Our target is a co-chaperone DjlA N-terminal domain-containing protein from Alphaproteobacteria: MWQKIKSFTDKLMGQKLSGADLQDDEFQLAAVALMVHAARIDGFYSAEEARVMHRQIQKHFDISEEEATLLIKDADNAERDAIDLYKFTRKLNDELDNDGRKEIVRMLWKIVLADNEITPFEDNLIWRVSELLGVSTNDRIALREAVKASL

We start from this 93-residue minibinder: SLEELYELEEKAAKEWEKKQPKEAKDPKLVYFINNAIEFYIWSWYREGDKFIDKASKEIRKFYAKFFKDSGILDRLLPLLKEVVEKFQKEKSQ

Modelled complex:
Amino acid sequence: MWQKIKSFTDKLMGQKLSGADLQDDEFQLAAVALMVHAARIDGFYSAEEARVMHRQIQKHFDISEEEATLLIKDADNAERDAIDLYKFTRKLNDELDNDGRKEIVRMLWKIVLADNEITPFEDNLIWRVSELLGVSTNDRIALREAVKASL
Amino acid sequence: SLEELYELEEKAAKEWEKKQPKEAKDPKLVYFINNAIEFYIWSWYREGDKFIDKASKEIRKFYAKFFKDSGILDRLLPLLKEVVEKFQKEKSQ
């Protein structure tokens, strides 16, 4: 949970009541929850998938290793108990444009392709996320191929 | 619609919990049950009735080891089929 960072920024900026800061923290949580879900869809995820996910989160959200660890832990808890894919993707749709939505799909491909294997469950999940984010089938496939080529 | 799919997933999860309350409370099993429900419902949406048997086979193949001595899949998969069939019937009326 990102309450420490949010509390710090609220304290400095006086933005406790601002929806924008709350949405930023909820955005990060929703995005990471999708990544955890993708990594775990067919069982427990490997150390390799965990390492890739951790690096992707630090890089794309520009946060420290410690902050990424806390965010992954919070997202893992949020994802564990829910059929919440719609809720997570709705948070992302509220804040992302089409390019941002494609970037989410790219990150999911990077995680599930970490060991060069895609299960039917992982393929199905990324398709579901793409449908919910409005990422076209052509774009989803192009992103998969681009990620595969970069491995 | 995608909203209807999420309502169907929720309905399936609630019907399972109602019939199997003890097993529905084990957090490990709840996680894998929900993943199986999602995969089944969306596979049906993506591929239609032709994929229902294939979705059931894939779920058994990958998730049997997580439910190993419980008979959970033998109870879950027919319930999911009933949920989907009831939804189709209501929609066609």
């Amino acid at each position: 949970m990102w309450q420490k960072i949010k509390s710090f920024t609220d304290k400095l900026m006086g933005q406790k009541l601002s929806g924008a800061d709350l949405q930023d923290d909820e955005f990060q949580l929703a995005a990471v929850a999708l990544m955890v879900h993708a990594a775990r869809i067919d069982g427990f995820y490997s150390a390799e998938e965990a390492r890739v996910m951790h690096r992707q989160i630090q890089k794309h959200f520009d946060i420290s290793e410690e902050e990424a660890t806390l965010l992954i832990k919070d997202a893992d808890n949020a994802e564990r108990d829910a059929i919440d894919l719609y809720k997570f993707t709705r948070k992302l749709n509220d804040e992302l444009d089409n390019d941002g939505r494609k970037e989410i799909v790219r990150m999911l491909w990077k995680i599930v392709l970490a060991d060069n294997e895609i299960t039917p469950f992982e393929d199905n999940l990324i398709w579901r996320v793409s449908e919910l984010l409005g990422v076209s089938t052509n774009d989803r496939i192009a992103l998969r191929e681009a990620v595969k080529a970069s491995l | 619609s995608l909203e209807e799919l999420y309502e169907l997933e929720e309905k399936a999860a609630k019907e399972w919990e109602k019939k199997q309350p003890k097993e529905a409370k084990d957090p490990k099993l709840v996680y894998f049950i929900n993943n199986a429900i999602e995969f089944y419902i969306w596979s049906w949406y993506r591929e239609g009735d032709k994929f229902i048997d294939k979705a059931s086979k894939e779920i058994r193949k990958f998730y049997a080891k997580f439910f190993k001595d419980s008979g959970i899949l033998d109870r879950l998969l027919p319930l999911l089929k009933e949920v989907v069939e009831k939804f189709q019937k209501e929609k066609s009326q």

The site on the target is mostly helical. It takes in His37, Arg40 and Ile41, a stretch from Glu79 to Tyr86, and a helix running from Pro120 and Phe121 to Leu132. The binder meets it with helices 1, 3 and 4. Every structure and binding outcome here is a prediction, with no affinity measurement behind it. Each design is built on, and compared with, the best so far, which we call the parent.

We begin in the binder's helix 4. What Phe62 to Tyr does to predicted binding is strengthen it. The phenylalanine packs against the target's Phe121; tyrosine keeps that contact and also reaches Thr119 and Pro120. That wider coverage may outweigh the loss of packing between the binder's Phe66 and the target's Phe44. Tyr62 goes forward.

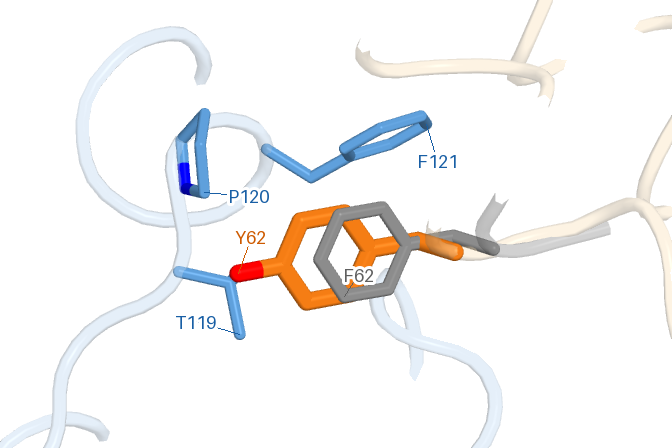
Phe62 to Tyr beside the target's Thr119, Pro120 and Phe121, with the old side chain gray, the new one orange and the target's residues blue. Throughout, dashed lines are the polar contacts of just the one model drawn; only those that persist from model to model count as bonds in the text.

Next come Glu38 to Asp, Ser43 to Arg and Arg46 to Pro, all in helix 3, which together greatly weaken predicted binding. In the parent, Glu38 and Arg46 form salt bridges with the target's Arg128 and Asp123, while Ser43 just grazes its Asn124. The mutant has no reliable docked position. Proline could disrupt the helix, but we cannot single out one mutation.

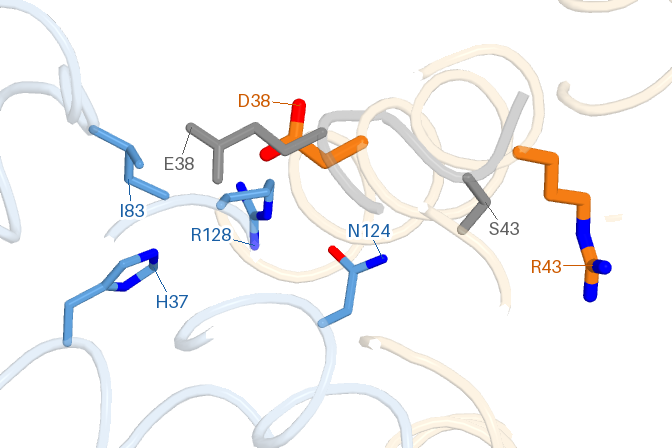
Glu38 to Asp and Ser43 to Arg, overlaid on the parent's pose, near the target's His37, Ile83, Asn124 and Arg128.

Introduced alone, Glu38 to Gln is a predicted improvement for binding. The salt bridge to the target's Arg128 becomes a hydrogen bond, and the binder's Tyr31 gains packing on the target's His37. A neutral amide may be easier to bury here than a charge. This becomes the parent.

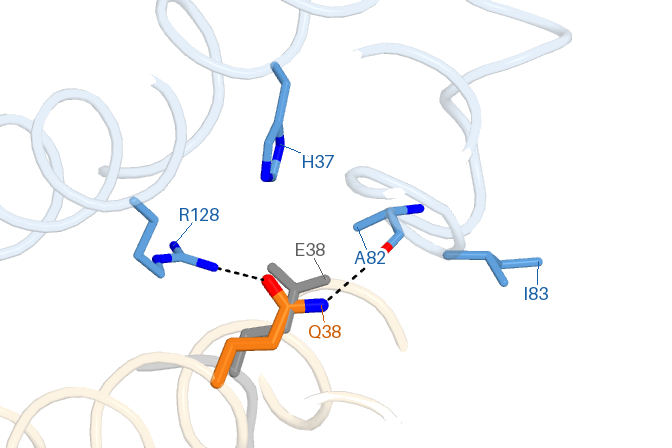
Glu38 to Gln among the target's His37, Ala82, Ile83 and Arg128.

In our screen, combining Leu2 to Val, Tyr31 to Met and Ile59 to Lys is predicted to weaken binding severely. The original side chains touch separate parts of the target: Leu2 meets Leu132, Tyr31 the His37 region, and Ile59 the ring of Phe121. With all three replaced, the binder's placement is too uncertain to read contacts from, so we keep the parent.

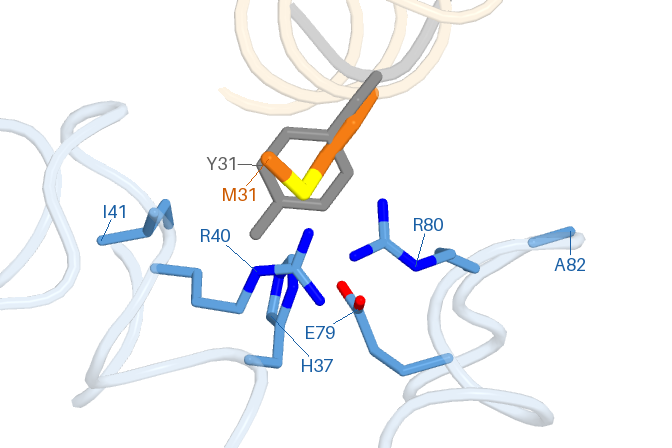
Tyr31 to Met near the target's His37, Arg40, Ile41, Glu79, Arg80 and Ala82.

In the binder's helix 1, Leu5 to Gln reduces predicted binding. Leucine only brushes the target's Tyr86, and glutamine makes no lasting contact. Elsewhere, the binder's Tyr31, Trp42 and Tyr63 lose contacts, although its Tyr45 gains one. Perhaps leucine helps to hold the binder's helices in position.

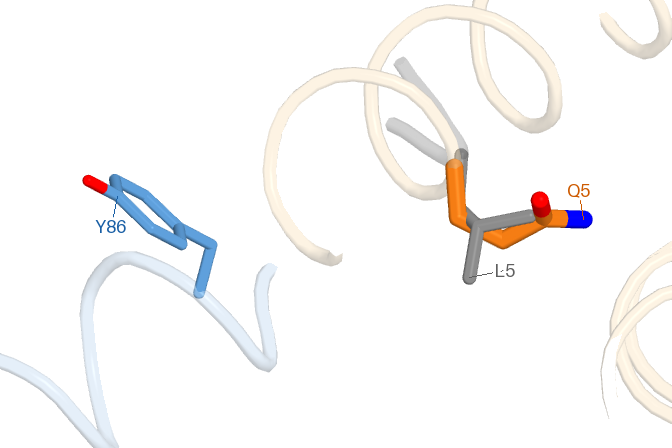
Leu5 to Gln beside the target's Tyr86.

Our model suggests that Asn35 to Tyr, in helix 3, badly hinders recognition of the target. Asparagine packs on the target's Ile41. Tyrosine does too, and adds packing and hydrogen bonds to His37, but the binder's Tyr31 loses its own packing there. The large ring may crowd its neighbor, and extra contacts at one position need not help the whole interface.

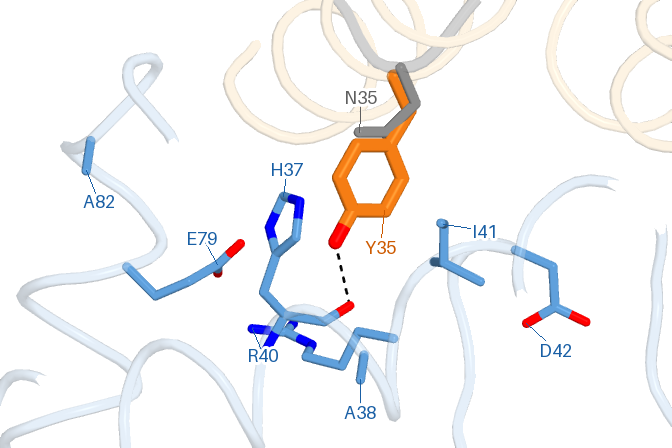
Asn35 to Tyr with the target's His37, Ala38, Arg40, Ile41, Asp42, Glu79 and Ala82.

What Tyr31 to Gly does to computed binding is weaken it. This helix 3 tyrosine hydrogen-bonds to the target's His37 and packs against His37, Arg40, Ile41 and Glu79. Glycine keeps none of these contacts, which probably explains the loss.

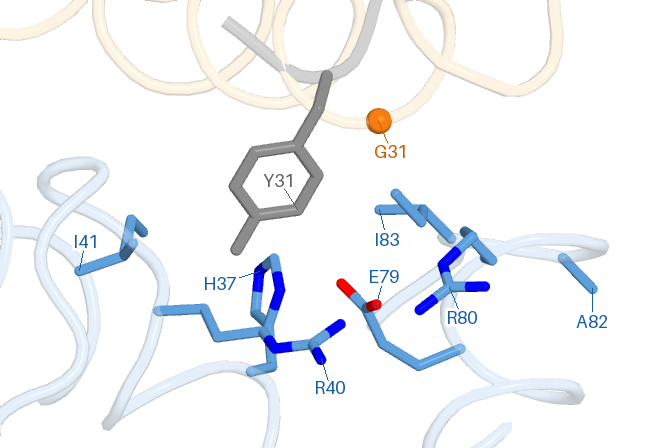
Tyr31 to Gly facing the target's His37, Arg40, Ile41, Glu79, Arg80, Ala82 and Ile83.

Phe39 to Tyr, Ile59 to Val and Phe66 to Leu, made together in the binder, sharply weaken predicted binding. Position 39 still meets the target's Phe121 and Asn124 but loses Pro120. Valine stays on Phe121, and leucine barely reaches Gly43, where Phe66 packs in the parent. Looser packing is a plausible cause, though we cannot apportion it.

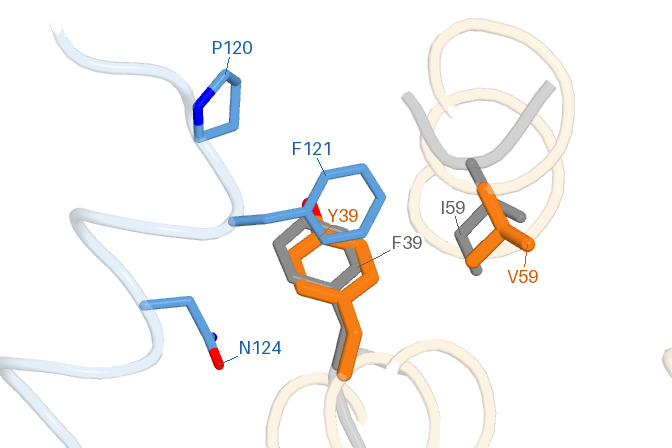
Phe39 to Tyr and Ile59 to Val around the target's Pro120, Phe121 and Asn124.

Introduced into helix 1, Tyr6 to Lys is a predicted gain for binding. Lysine preserves both the packing and the backbone hydrogen bond with the target's Tyr86, although it brings a positive charge near the target's Arg90. The binder's Glu9 now also packs on Tyr86, perhaps because the slimmer side chain leaves room. We carry Lys6 forward.

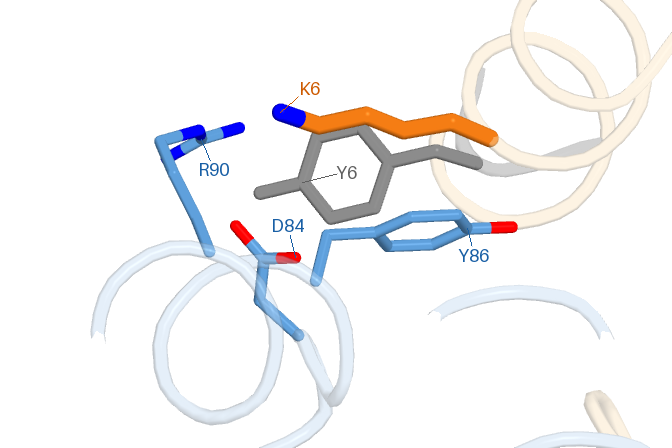
Tyr6 to Lys near the target's Asp84, Tyr86 and Arg90.

In our screen, Phe51 to Tyr in helix 4 is predicted to leave binding about the same. Neither ring makes steady contact with the target, so the added hydroxyl has no evident partner there. The parent stays.

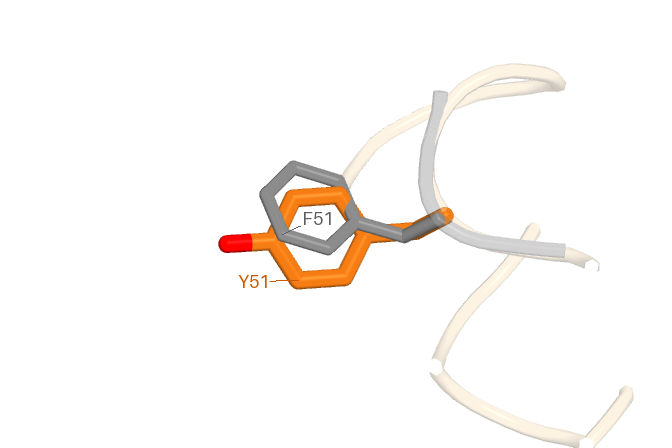
Phe51 to Tyr, with no target residue close enough to draw.

In this binder, Glu9 to Ala lowers predicted binding. From helix 1, glutamate hydrogen-bonds to the target's Tyr86 and packs against it; alanine does neither. A salt bridge appears between the binder's Arg46 and the target's Asp123, but apparently does not compensate.

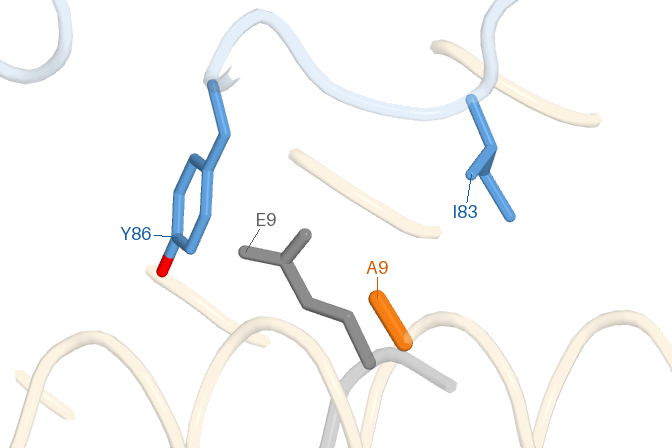
Glu9 to Ala beside the target's Ile83 and Tyr86.

Our model suggests that Glu58 to Ala, in helix 4, hardly affects recognition of the target. Packing on the target's Pro120 gives way to a faint touch on Phe121, while the binder's Asn34 and Trp42 gain contacts. The negative charge seems dispensable, but with no clear gain we keep the parent.

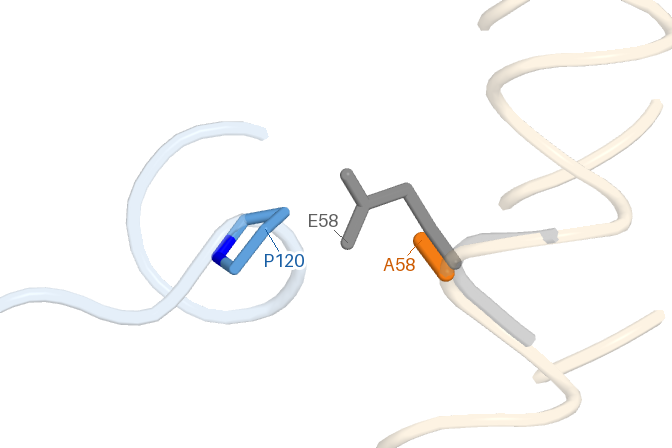
Glu58 to Ala next to the target's Pro120.

What Leu5 to Tyr does to modelled binding is weaken it. Like leucine, tyrosine only skims the target's Tyr86, and the binder's Trp42 and Arg46 actually gain contacts, so the interface does not explain the result. Since glutamine also fares worse, leucine may best suit the binder's own packing.

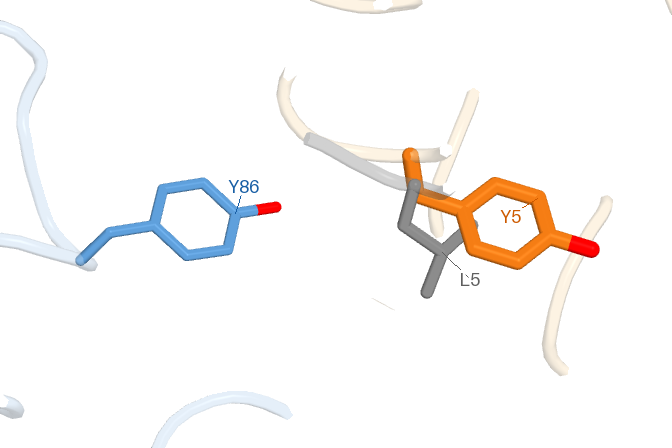
Leu5 to Tyr beside the target's Tyr86.

Together, Lys6 to Arg, Phe39 to Leu and Glu58 to Arg weaken predicted binding by a wide margin. Arg6 gains a salt bridge with the target's Asp84. However, Leu39 loses the target's Pro120 and Phe121, Arg58 loses Pro120, and the binder's Ile59, Tyr62 and Tyr63 each give up contact. The packing around Phe121 seems to come apart, though no single mutation can be blamed.

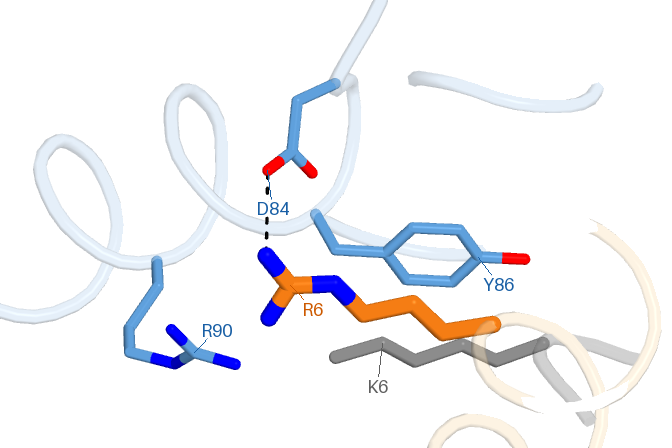
Lys6 to Arg near the target's Asp84, Tyr86 and Arg90.

Introduced as a set, Leu2 to Phe, Gln20 to Glu and Glu58 to Ile are a predicted improvement for binding. Phe2 packs on the target's Glu131 and Leu132, which leucine only grazes in the parent. Ile58 adds Phe121 to the Pro120 contact, and the binder's Trp42 gains packing and a hydrogen bond with the target's Tyr86. Position 20, in a loop, has no steady contact either way. Fuller nonpolar packing is a likely reason, but the credit belongs to the set, which we keep.

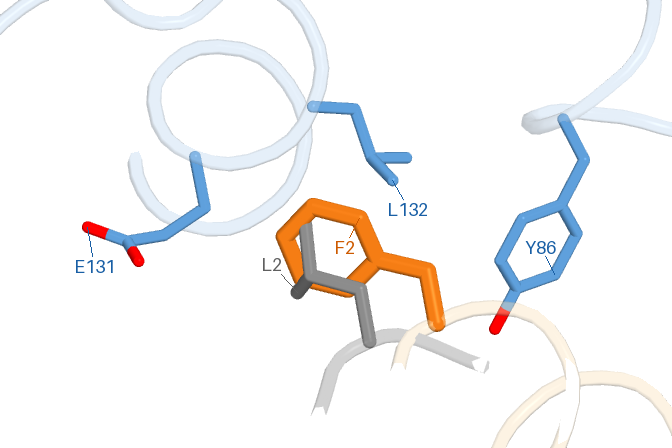
Leu2 to Phe with the target's Tyr86, Glu131 and Leu132.

That design is the best overall, with a confidently modelled interface and far better predicted binding than the start. It carries Phe2, Lys6, Glu20, Gln38, Ile58 and Tyr62: SFEELKELEEKAAKEWEKKEPKEAKDPKLVYFINNAIQFYIWSWYREGDKFIDKASKIIRKYYAKFFKDSGILDRLLPLLKEVVEKFQKEKSQ

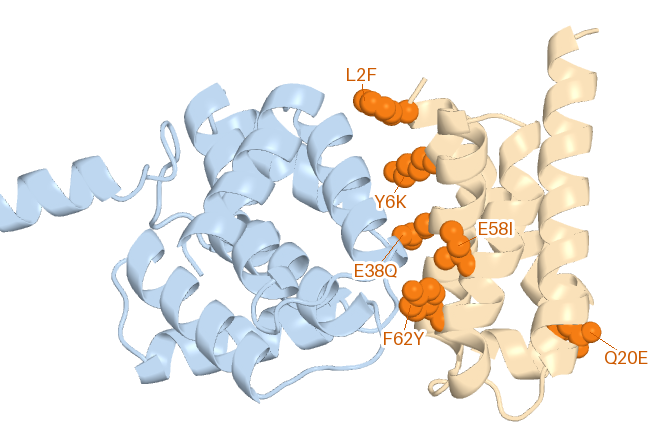
The final complex, with the target pale blue, the binder pale orange and side chains that differ from the start as orange spheres.

So what does this target want? The predictions favor aromatic and branched nonpolar side chains around its Pro120 and Phe121, supplied by the binder's Phe39, Ile58, Ile59 and Tyr62, though only Tyr62 is tested alone. At the target's His37 and Ile41, they favor a ring that can hydrogen-bond at binder position 31, with a compact asparagine at 35. Opposite the target's Arg128, neutral Gln38 is preferred to glutamate. The target's Tyr86 is well served by the binder's Lys6 and Glu9, while Trp42 spans from there to the target's Leu132, where Phe2 also packs.

The predictions argue against stripping the side chains from binder positions 9 or 31, putting a bulky tyrosine at 35, or exchanging Leu5 for glutamine or tyrosine. They also suggest caution about trading the packing around the target's Phe121 for a salt bridge elsewhere.